# Nanobody mutations at the interface with a DUF3788 domain-containing protein

The target is a DUF3788 domain-containing protein from Eubacteriales.

Target sequence: MYERMLIKEVQPSMEDIFSTIGKEGEKHWKILDEFFRSSYDIEAEIRFPFGNSYGWGVRYRHRSKTLCYMFPENGAFTVFFQIGKQEVARVLEKLADFLPRTVEIWEKRYPCGEGGWLYYRVLKPEEINDIKELIKFKKKPVR

Starting nanobody, numbered sequentially along the chain: QVQLQESGGGLVQAGGSLRLSCAASGNISSMYLVGWYRQAPGKEREFVAAIESNGSTYYADSVKGRFTISRDNAKNTVYLQMNSLKPEDTAVYYCASSGLRYWGQGTQVTVSS

Structure prediction before any mutation:
Amino acid sequence: MYERMLIKEVQPSMEDIFSTIGKEGEKHWKILDEFFRSSYDIEAEIRFPFGNSYGWGVRYRHRSKTLCYMFPENGAFTVFFQIGKQEVARVLEKLADFLPRTVEIWEKRYPCGEGGWLYYRVLKPEEINDIKELIKFKKKPVR
Amino acid sequence: QVQLQESGGGLVQAGGSLRLSCAASGNISSMYLVGWYRQAPGKEREFVAAIESNGSTYYADSVKGRFTISRDNAKNTVYLQMNSLKPEDTAVYYCASSGLRYWGQGTQVTVSS
């Protein structure tokens, strides 16, 4: 369950990605994609960035700054992004506004410096709002 | 749903100490990050300290070195030990976790000079 696309020699199309993540996953992905494109100067690229532990994903960049990777999985996708000291401070200020699951994901982050990397598998539409807020802490929208 | 109740406030002289308690009820196994916040009259509520389920802690710059947050999971309680208190620490203190729909009444801390 939630198998990643692990064959480096077989690059997926976006149609392959949507078929893999399913109907609900596609809806959630498109909401985030639209948020990124409407908020930032986005370049999205299908990549195999971190080897067989992660598989194929889509890198969303604003100019030279990577906002996140989105990794398709069988039936869902995971948003993978880094947070730093400033993002930590903003999460702490707004703790009560985040879903309990978002804070669980926060605590289970891969630590790096004063922050770390979050692995947010999107399972419900309300989780998308928290992901948007975390990305906005990372980079203020330019429009 | 986890419910949080603050206690331990009171009147204390500058330089003194108080320990606040944040008692949790309900399903404690899902209680992760817990924070303390404060609000002085006419000011916005501000972050004071927070603690993760694994014991990792965070402090506002204004309280670092004076306040210590701790957690006793067996008692479902988070503590805020406040030392070297200053009149500027006078406020209503609140605890909160994720998904809080409303702030409770808090516990009053008054630091006299």
């Amino acid at each position: 369950m939630y198998e990643r696309m692990l064959i480096k020699e077989v690059q997926p199309s976006m149609e392959d990605i949507f078929s893999t993540i399913g109907k609900e996953g596609e809806k959630h992905w498109k909401i985030l994609d639209e948020f990124f494109r409407s908020s930032y100067d986005i370049e999205a690229e299908i990549r195999f960035p971190f080897g067989n532990s992660y598989g194929w994903g889509v890198r969303y960049r604003h100019r030279s700054k990577t906002l996140c990777y989105m990794f398709p999985e069988n039936g869902a996708f995971t948003v993978f992004f880094q947070i730093g000291k400033q993002e930590v401070a903003r999460v702490l200020e707004k703790l009560a506004d985040f879903l309990p699951r978002t804070v669980e994901i926060w605590e289970k982050r891969y630590p790096c410096g004063e922050g770390g990397w979050l692995y947010y598998r999107v399972l419900k539409p309300e989780e998308i709002n928290d992901i948007k807020e975390l990305i906005k802490f990372k980079k203020k929208p330019v429009r | 749903q986890v419910q949080l109740q603050e206690s331990g406030g009171g009147l204390v002289q500058a330089g003194g100490s108080l320990r606040l308690s944040c008692a949790a009820s309900g399903n404690i196994s899902s209680m992760y990050l817990v924070g303390w916040y404060r609000q002085a009259p006419g000011k916005e509520r501000e972050f004071v300290a927070a603690i993760e389920s694994n014991g990792s802690t965070y402090y506002a710059d204004s309280v670092k070195g004076r306040f210590t947050i701790s957690r006793d999971n067996a008692k479902n309680t988070v503590y805020l030990q406040m030392n070297s208190l200053k009149p500027e620490d006078t406020a209503v203190y609140y605890c909160a976790s994720s998904g809080l729909r409303y702030w409770g009444q808090g516990t009053q801390v008054t630091v006299s000079s």

All structures and binding effects here are computer predictions, not measurements.

## The CDR3 loop

The first mutant is A96→T, and against the starting nanobody, our initial reference, it is predicted to be strongly deleterious. The binder's A96, in CDR3, only grazes target L95, and with threonine there the complex cannot be placed with confidence. So slight a contact does not explain the result, though a branched side chain might disturb how the loop is set up.

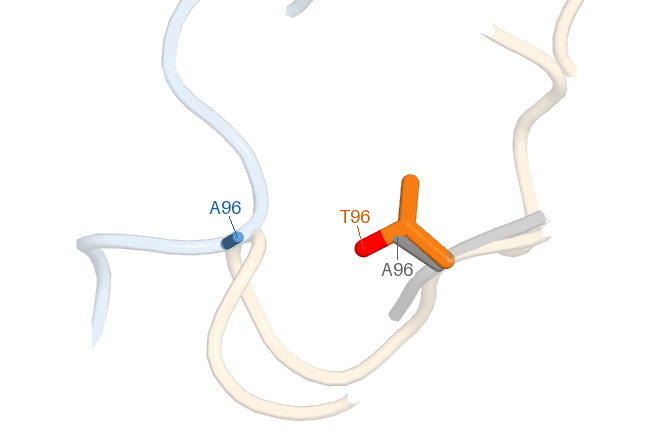
A96→T overlaid on the reference pose near the target's own A96, with the old side chain gray, the new one orange and target residues blue. The close-ups each come from a single predicted structure, whose polar contacts are dashed; some don't hold up in repeat predictions, and the text doesn't count them.

With S98→T, the modelled interface deteriorates sharply. The binder's serine rests against target V103, and threonine keeps that contact while also reaching L95. An extra methyl group beside two hydrophobic residues looks attractive, but added contact need not mean better fit. My reading is that this spot has little room for a branched side chain.

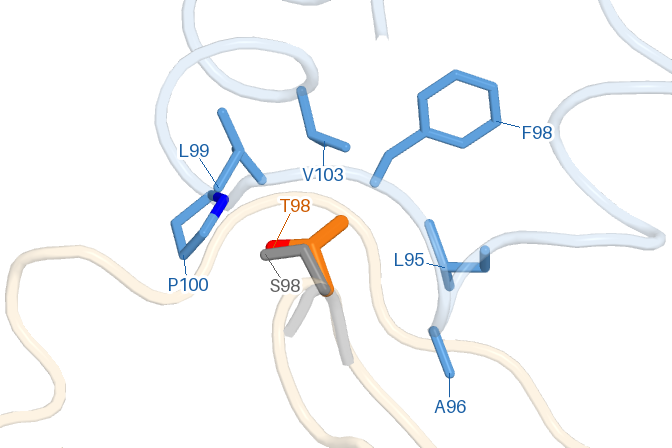
S98→T with target L95, A96, F98, L99, P100 and V103.

G99→V is predicted to be damaging. The binder's G99 hydrogen-bonds, backbone to backbone, with target A96 and F98, whereas valine lacks those bonds and leans on target P100. Glycine allows a close approach and backbone angles that other residues find costly, and either could be what these bonds need.

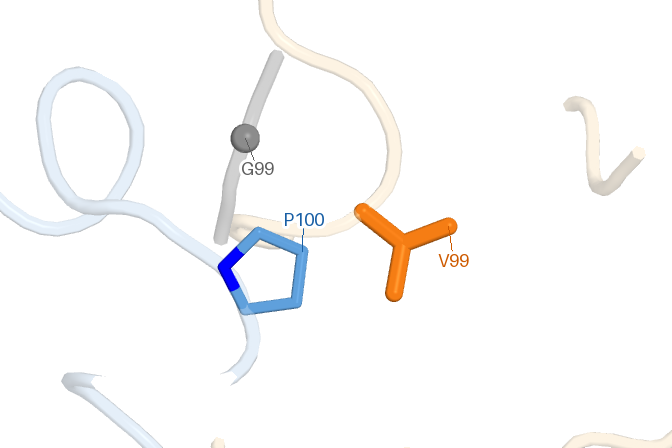
G99→V and target P100, with the old binder overlaid on the mutant's pose.

Next is S98→I, predicted to be highly damaging. Where serine sat against target V103, isoleucine yields no reliable binding mode. It shares threonine's branch at the β-carbon, adds bulk and has no hydroxyl, so the result fits the idea of a cramped site that extra hydrophobicity cannot make up for.

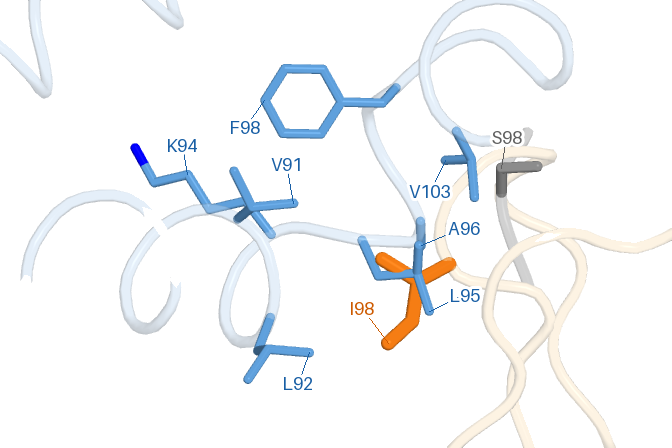
S98→I overlaid on the reference pose among target residues including L92, L95, A96, F98 and V103.

## CDR1 and CDR3 along the target's helices

Y32→T, in CDR1, makes the modelled interface deteriorate substantially. The binder's tyrosine lies against both E104 and E107 on a target helix, while the shorter threonine reaches only E107. Glutamate has methylene groups behind its charged tip that an aromatic ring can cover, and threonine probably offers too little surface to do the same job.

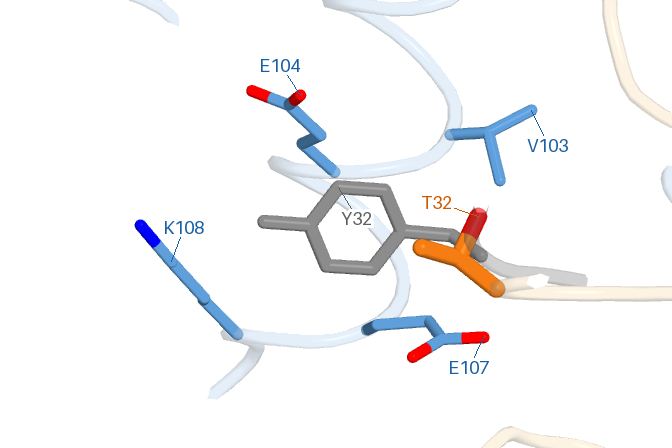
Y32→T beside target V103, E104, E107 and K108.

Back in CDR3, G99→A is predicted to be severely deleterious. The reference has its backbone bonds to target A96 and F98, but the alanine mutant has no trustworthy placement. Even one methyl group seems to be unwelcome. Since the larger valine does less harm, size alone cannot be the explanation, and losing glycine itself is the likelier problem.

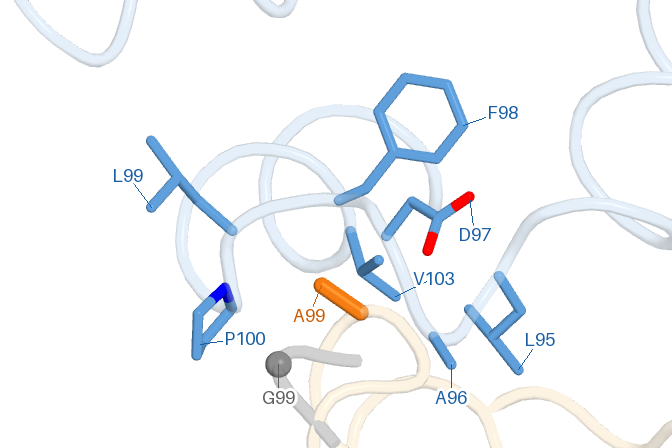
G99→A overlaid on the reference pose, next to target residues including A96, F98, P100 and V103.

The modelled interface also deteriorates with G99→I, though less than with alanine. Isoleucine gives up the hydrogen bonds to target A96 and F98 and just brushes P100. As with valine, a peripheral hydrophobic contact appears to be a poor trade for a close meeting of the backbones.

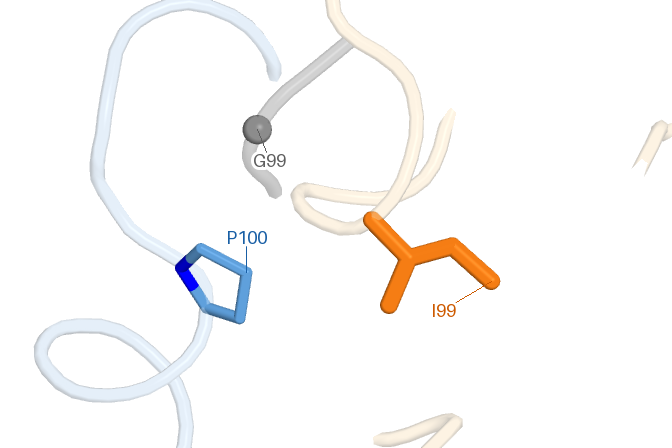
G99→I and target P100, with the old binder overlaid on the mutant's pose.

For S97→D, the prediction is a strongly damaging effect. This CDR3 serine lightly touches target L95 and A96, and aspartate leaves the binding mode unresolved. Neither of those side chains can pair with a carboxylate, so the cost of pulling a charge away from water is a plausible cause.

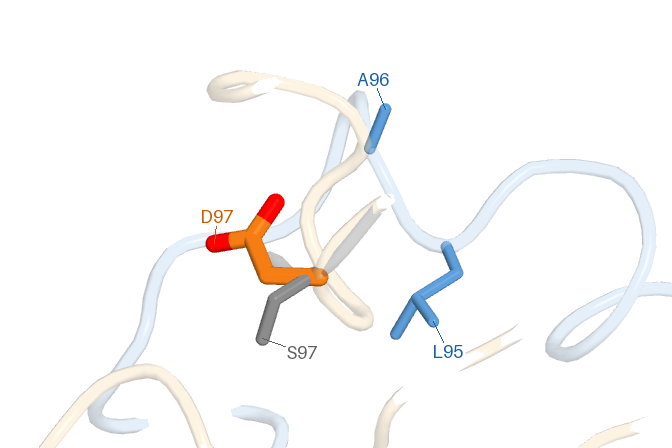
S97→D overlaid on the reference pose near target L95 and A96.

L33→K is predicted to be very deleterious. The binder's L33, in CDR1, nestles against target L92 and L95 while its backbone hydrogen-bonds to E107. With lysine, no dependable complex emerges. The nearby glutamate might seem to invite a positive charge, but the existing bond uses the binder's main chain, and the side chain faces leucines that presumably want a nonpolar partner.

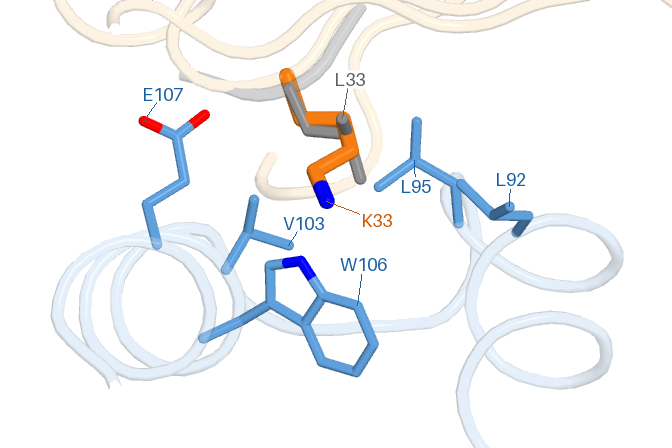
L33→K overlaid on the reference pose with target L92, L95, V103, W106 and E107.

With S97→T, the modelled interface improves, and this mutant becomes the reference. Threonine touches target L95 and A96 as lightly as serine did. The differences lie elsewhere: binder Y32 gains a hydrogen bond to target E104, and binder Y58 loses one to target R109.

The local contacts do not explain the gain. Threonine stays uncharged, unlike aspartate, and its β-branch may steady the base of CDR3 and slightly adjust how the nanobody sits, but that is an inference.

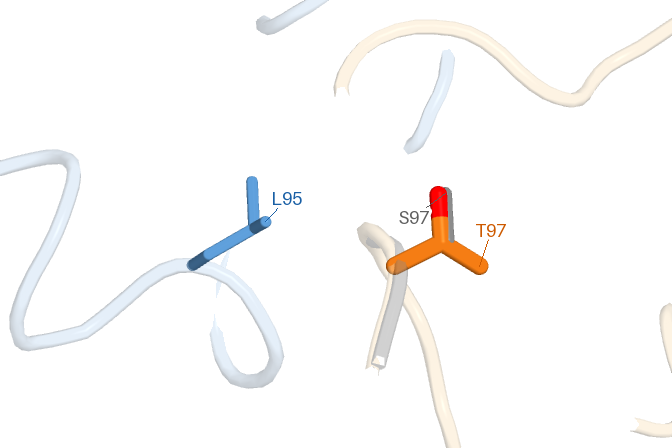
S97→T next to target L95.

## CDR2 and the neighboring loops

On the new reference, S53→P is predicted to be highly deleterious. The binder's S53, in CDR2, hydrogen-bonds to target E107 through both its backbone and its side chain. The proline mutant has no convincing pose. Proline lacks both a backbone NH and a hydroxyl, so it cannot donate either bond to the glutamate, and its ring may also distort the loop.

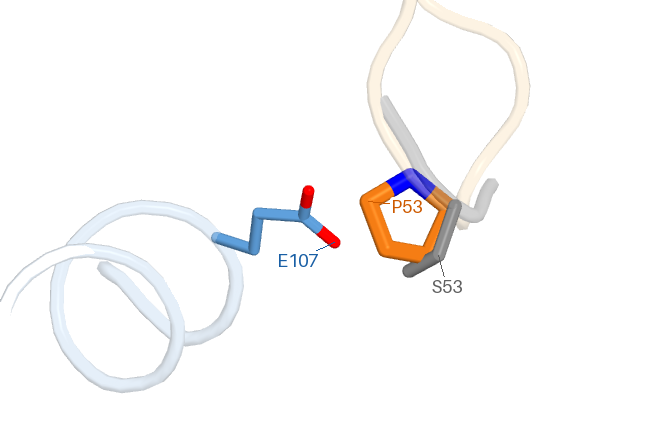
S53→P overlaid on the reference pose beside target E107.

S98→V causes a large deterioration of the modelled interface. In place of serine's fit against target V103, there is no arrangement of the complex that can be trusted. Valine is close to threonine in shape but entirely nonpolar, so β-branching at this position now looks unfavorable with or without a hydroxyl.

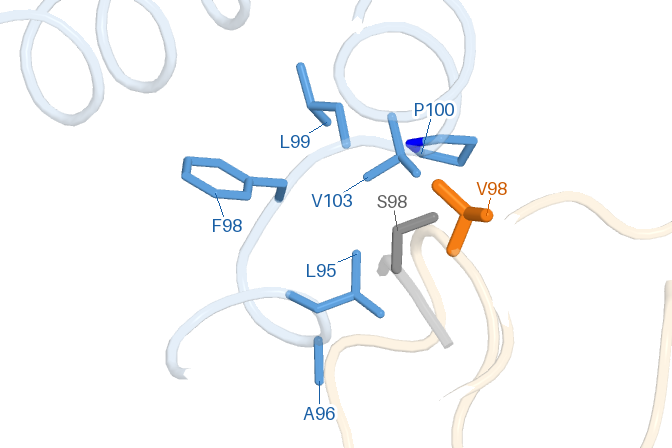
S98→V with target L95, A96, F98, L99, P100 and V103.

Y32→N is predicted to be very damaging. In the current reference, the binder's tyrosine hydrogen-bonds to target E104 as well as lying across E104 and E107, and asparagine gives no reliable docking. An amide can donate a hydrogen bond too, but it has neither the reach nor the broad face of the ring. Together with the threonine result, this suggests that polarity alone is insufficient here.

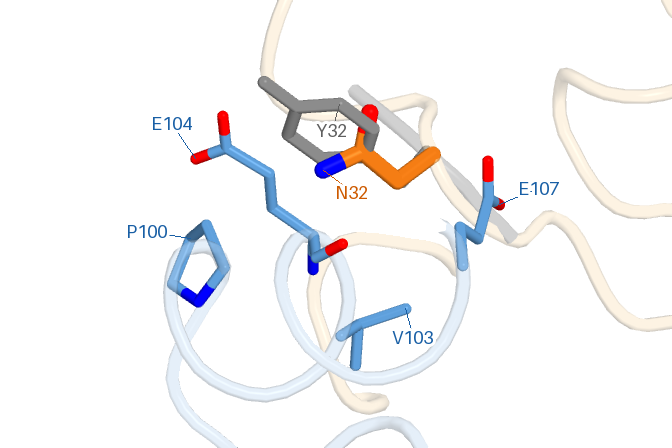
Y32→N overlaid on the reference pose near target P100, V103, E104 and E107.

For A50→V, in CDR2, the modelled interface deteriorates markedly. The binder's alanine hardly reaches target L92, and valine does pack against it, but the whole pose shifts. Binder F47, L100 and R101 pick up contacts with target E93, L95 and P100, respectively. Meanwhile, binder L33 loses its packing on target L92 and V103 and its backbone bond to E107.

It looks as though filling a small gap pushes a more valuable residue out of place. This is a good reason to inspect the whole interface after a mutation.

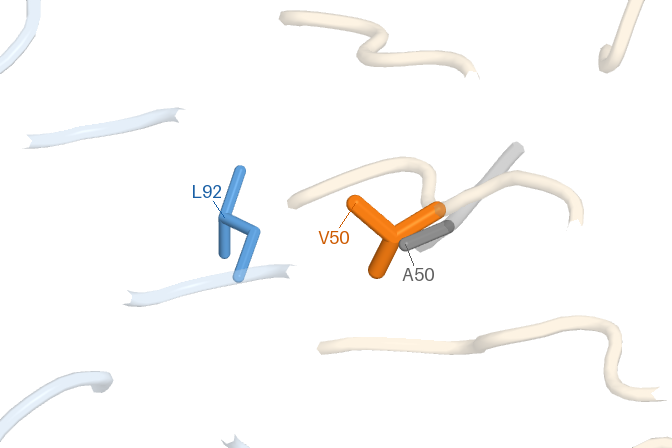
A50→V next to target L92.

S53→T is predicted to be beneficial, so it joins S97→T in the reference. Threonine preserves both the backbone and side-chain hydrogen bonds to target E107 and now packs against that residue as well. Nearby, binder Y58 gains a hydrogen bond to target W106. Unlike proline, threonine keeps the groups that the glutamate needs, and its methyl probably adds a snugger fit.

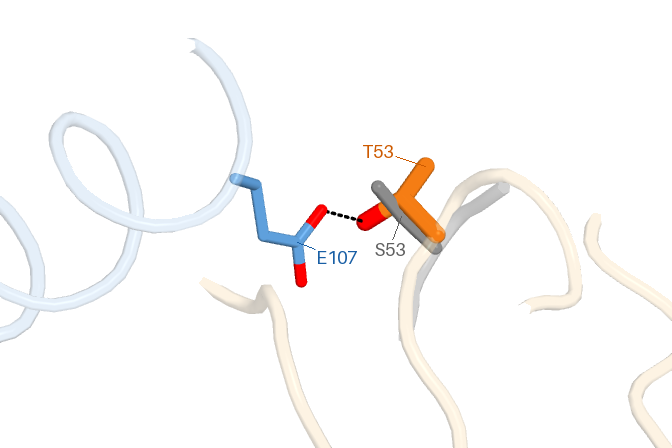
S53→T beside target E107.

## The CDR3 backbone and the patch around target L92

Tried again on the reference carrying both threonines, G99→V is predicted to be strongly damaging. The backbone bonds to target A96 and F98 disappear, leaving valine in only glancing contact with P100. Binder Y32 also loses its packing on target P100, and binder Y58 trades its hydrogen bond to W106 for one to R109. The effect thus reaches beyond CDR3, and the preference for glycine holds in both backgrounds.

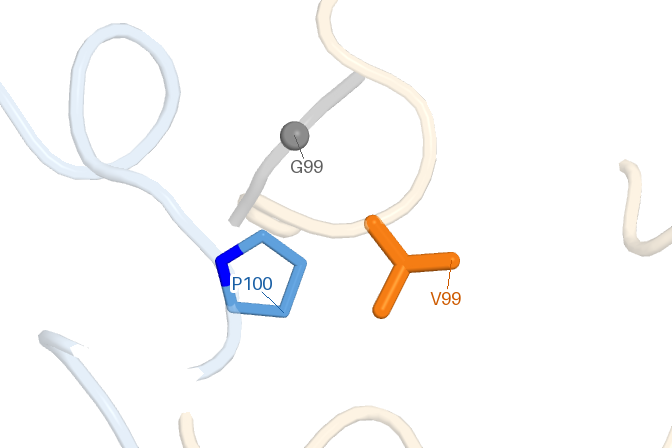
G99→V in the S53→T + S97→T background beside target P100, with the old binder overlaid on the mutant's pose.

Repeating S98→T in this background makes the modelled interface deteriorate steeply. Serine still sits against target V103 in the reference, but this time the threonine mutant cannot be positioned confidently. The same swap is predicted to help at binder positions 53 and 97, so even a conservative mutation has to be judged by its surroundings.

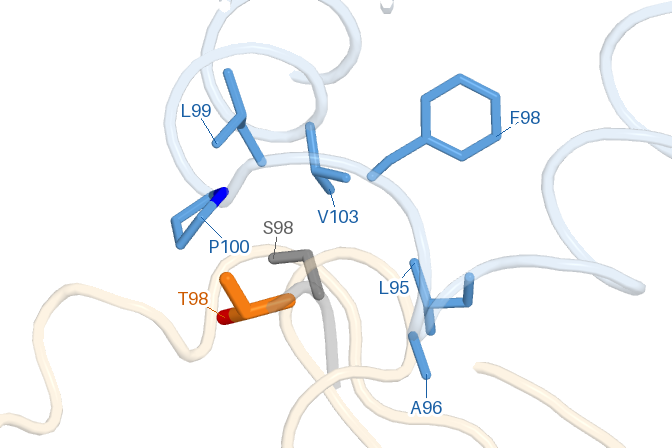
S98→T overlaid on the reference pose with target L95, A96, F98, L99, P100 and V103.

A50→F is predicted to be severely deleterious. Alanine's faint contact with target L92 gives way to a complex with no credible pose. Valine already displaces the binder, so a phenyl ring is probably far more than this space can hold, however well it might suit a leucine chemically.

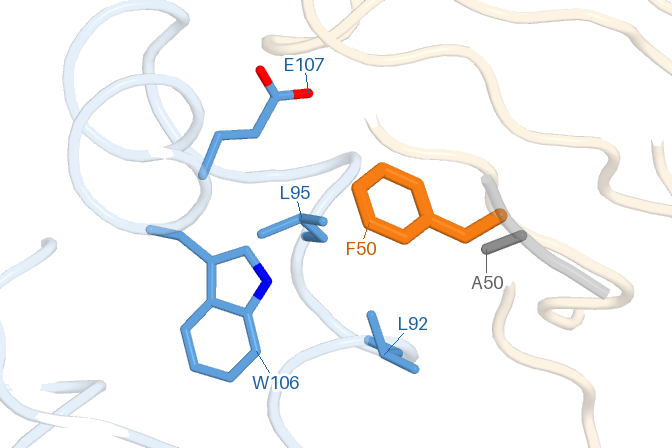
A50→F with target L92, L95, W106 and E107.

## What the target wants from a binder

The best design is S53→T + S97→T. Its modelled interface is confidently placed and greatly improved over the start.

Its sequence: QVQLQESGGGLVQAGGSLRLSCAASGNISSMYLVGWYRQAPGKEREFVAAIETNGSTYYADSVKGRFTISRDNAKNTVYLQMNSLKPEDTAVYYCATSGLRYWGQGTQVTVSS

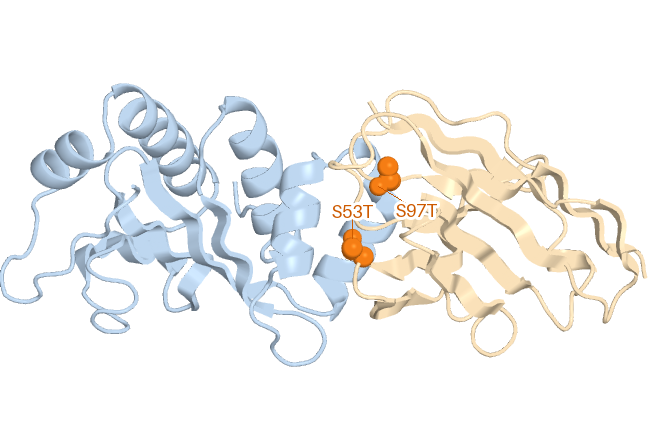
The whole complex, with the target pale blue, the binder pale orange and the side chains that differ from the start as orange spheres.

The predictions favor hydrogen-bond donors and close packing around target E107. Binder position 53 does best with threonine, which offers a backbone NH, a hydroxyl and a methyl group. At binder position 32, tyrosine is preferred over short polar residues, covering target P100, V103, E104 and E107 and hydrogen-bonding to E104.

The hydrophobic patch of target L92, L95 and V103 is well served by binder L33, whose backbone also holds E107. Binder position 50 is best left as alanine, apparently so that L33 can stay seated.

In CDR3, the favored binder residues are alanine at 96, threonine at 97, serine at 98 against target V103, and glycine at 99 for the backbone bonds to target A96 and F98.

Other modelled contacts were never tested by mutation. In the framework, binder Y37 hydrogen-bonds to the backbone of target L92, and F47 packs against that leucine. Binder Y58 rests on target V88 and L92 and bonds to W106. Binder E52 bonds to W106 and forms a salt bridge with R109, although it lies close to the like charge of E107.

The predictions argue against lysine at binder position 33, aspartate at 97, proline at 53, β-branched residues at 96 or 98, extra bulk at 50 and replacing the glycine at 99. They favor small additions that leave the hydrogen bonds to target E107, A96 and F98 intact.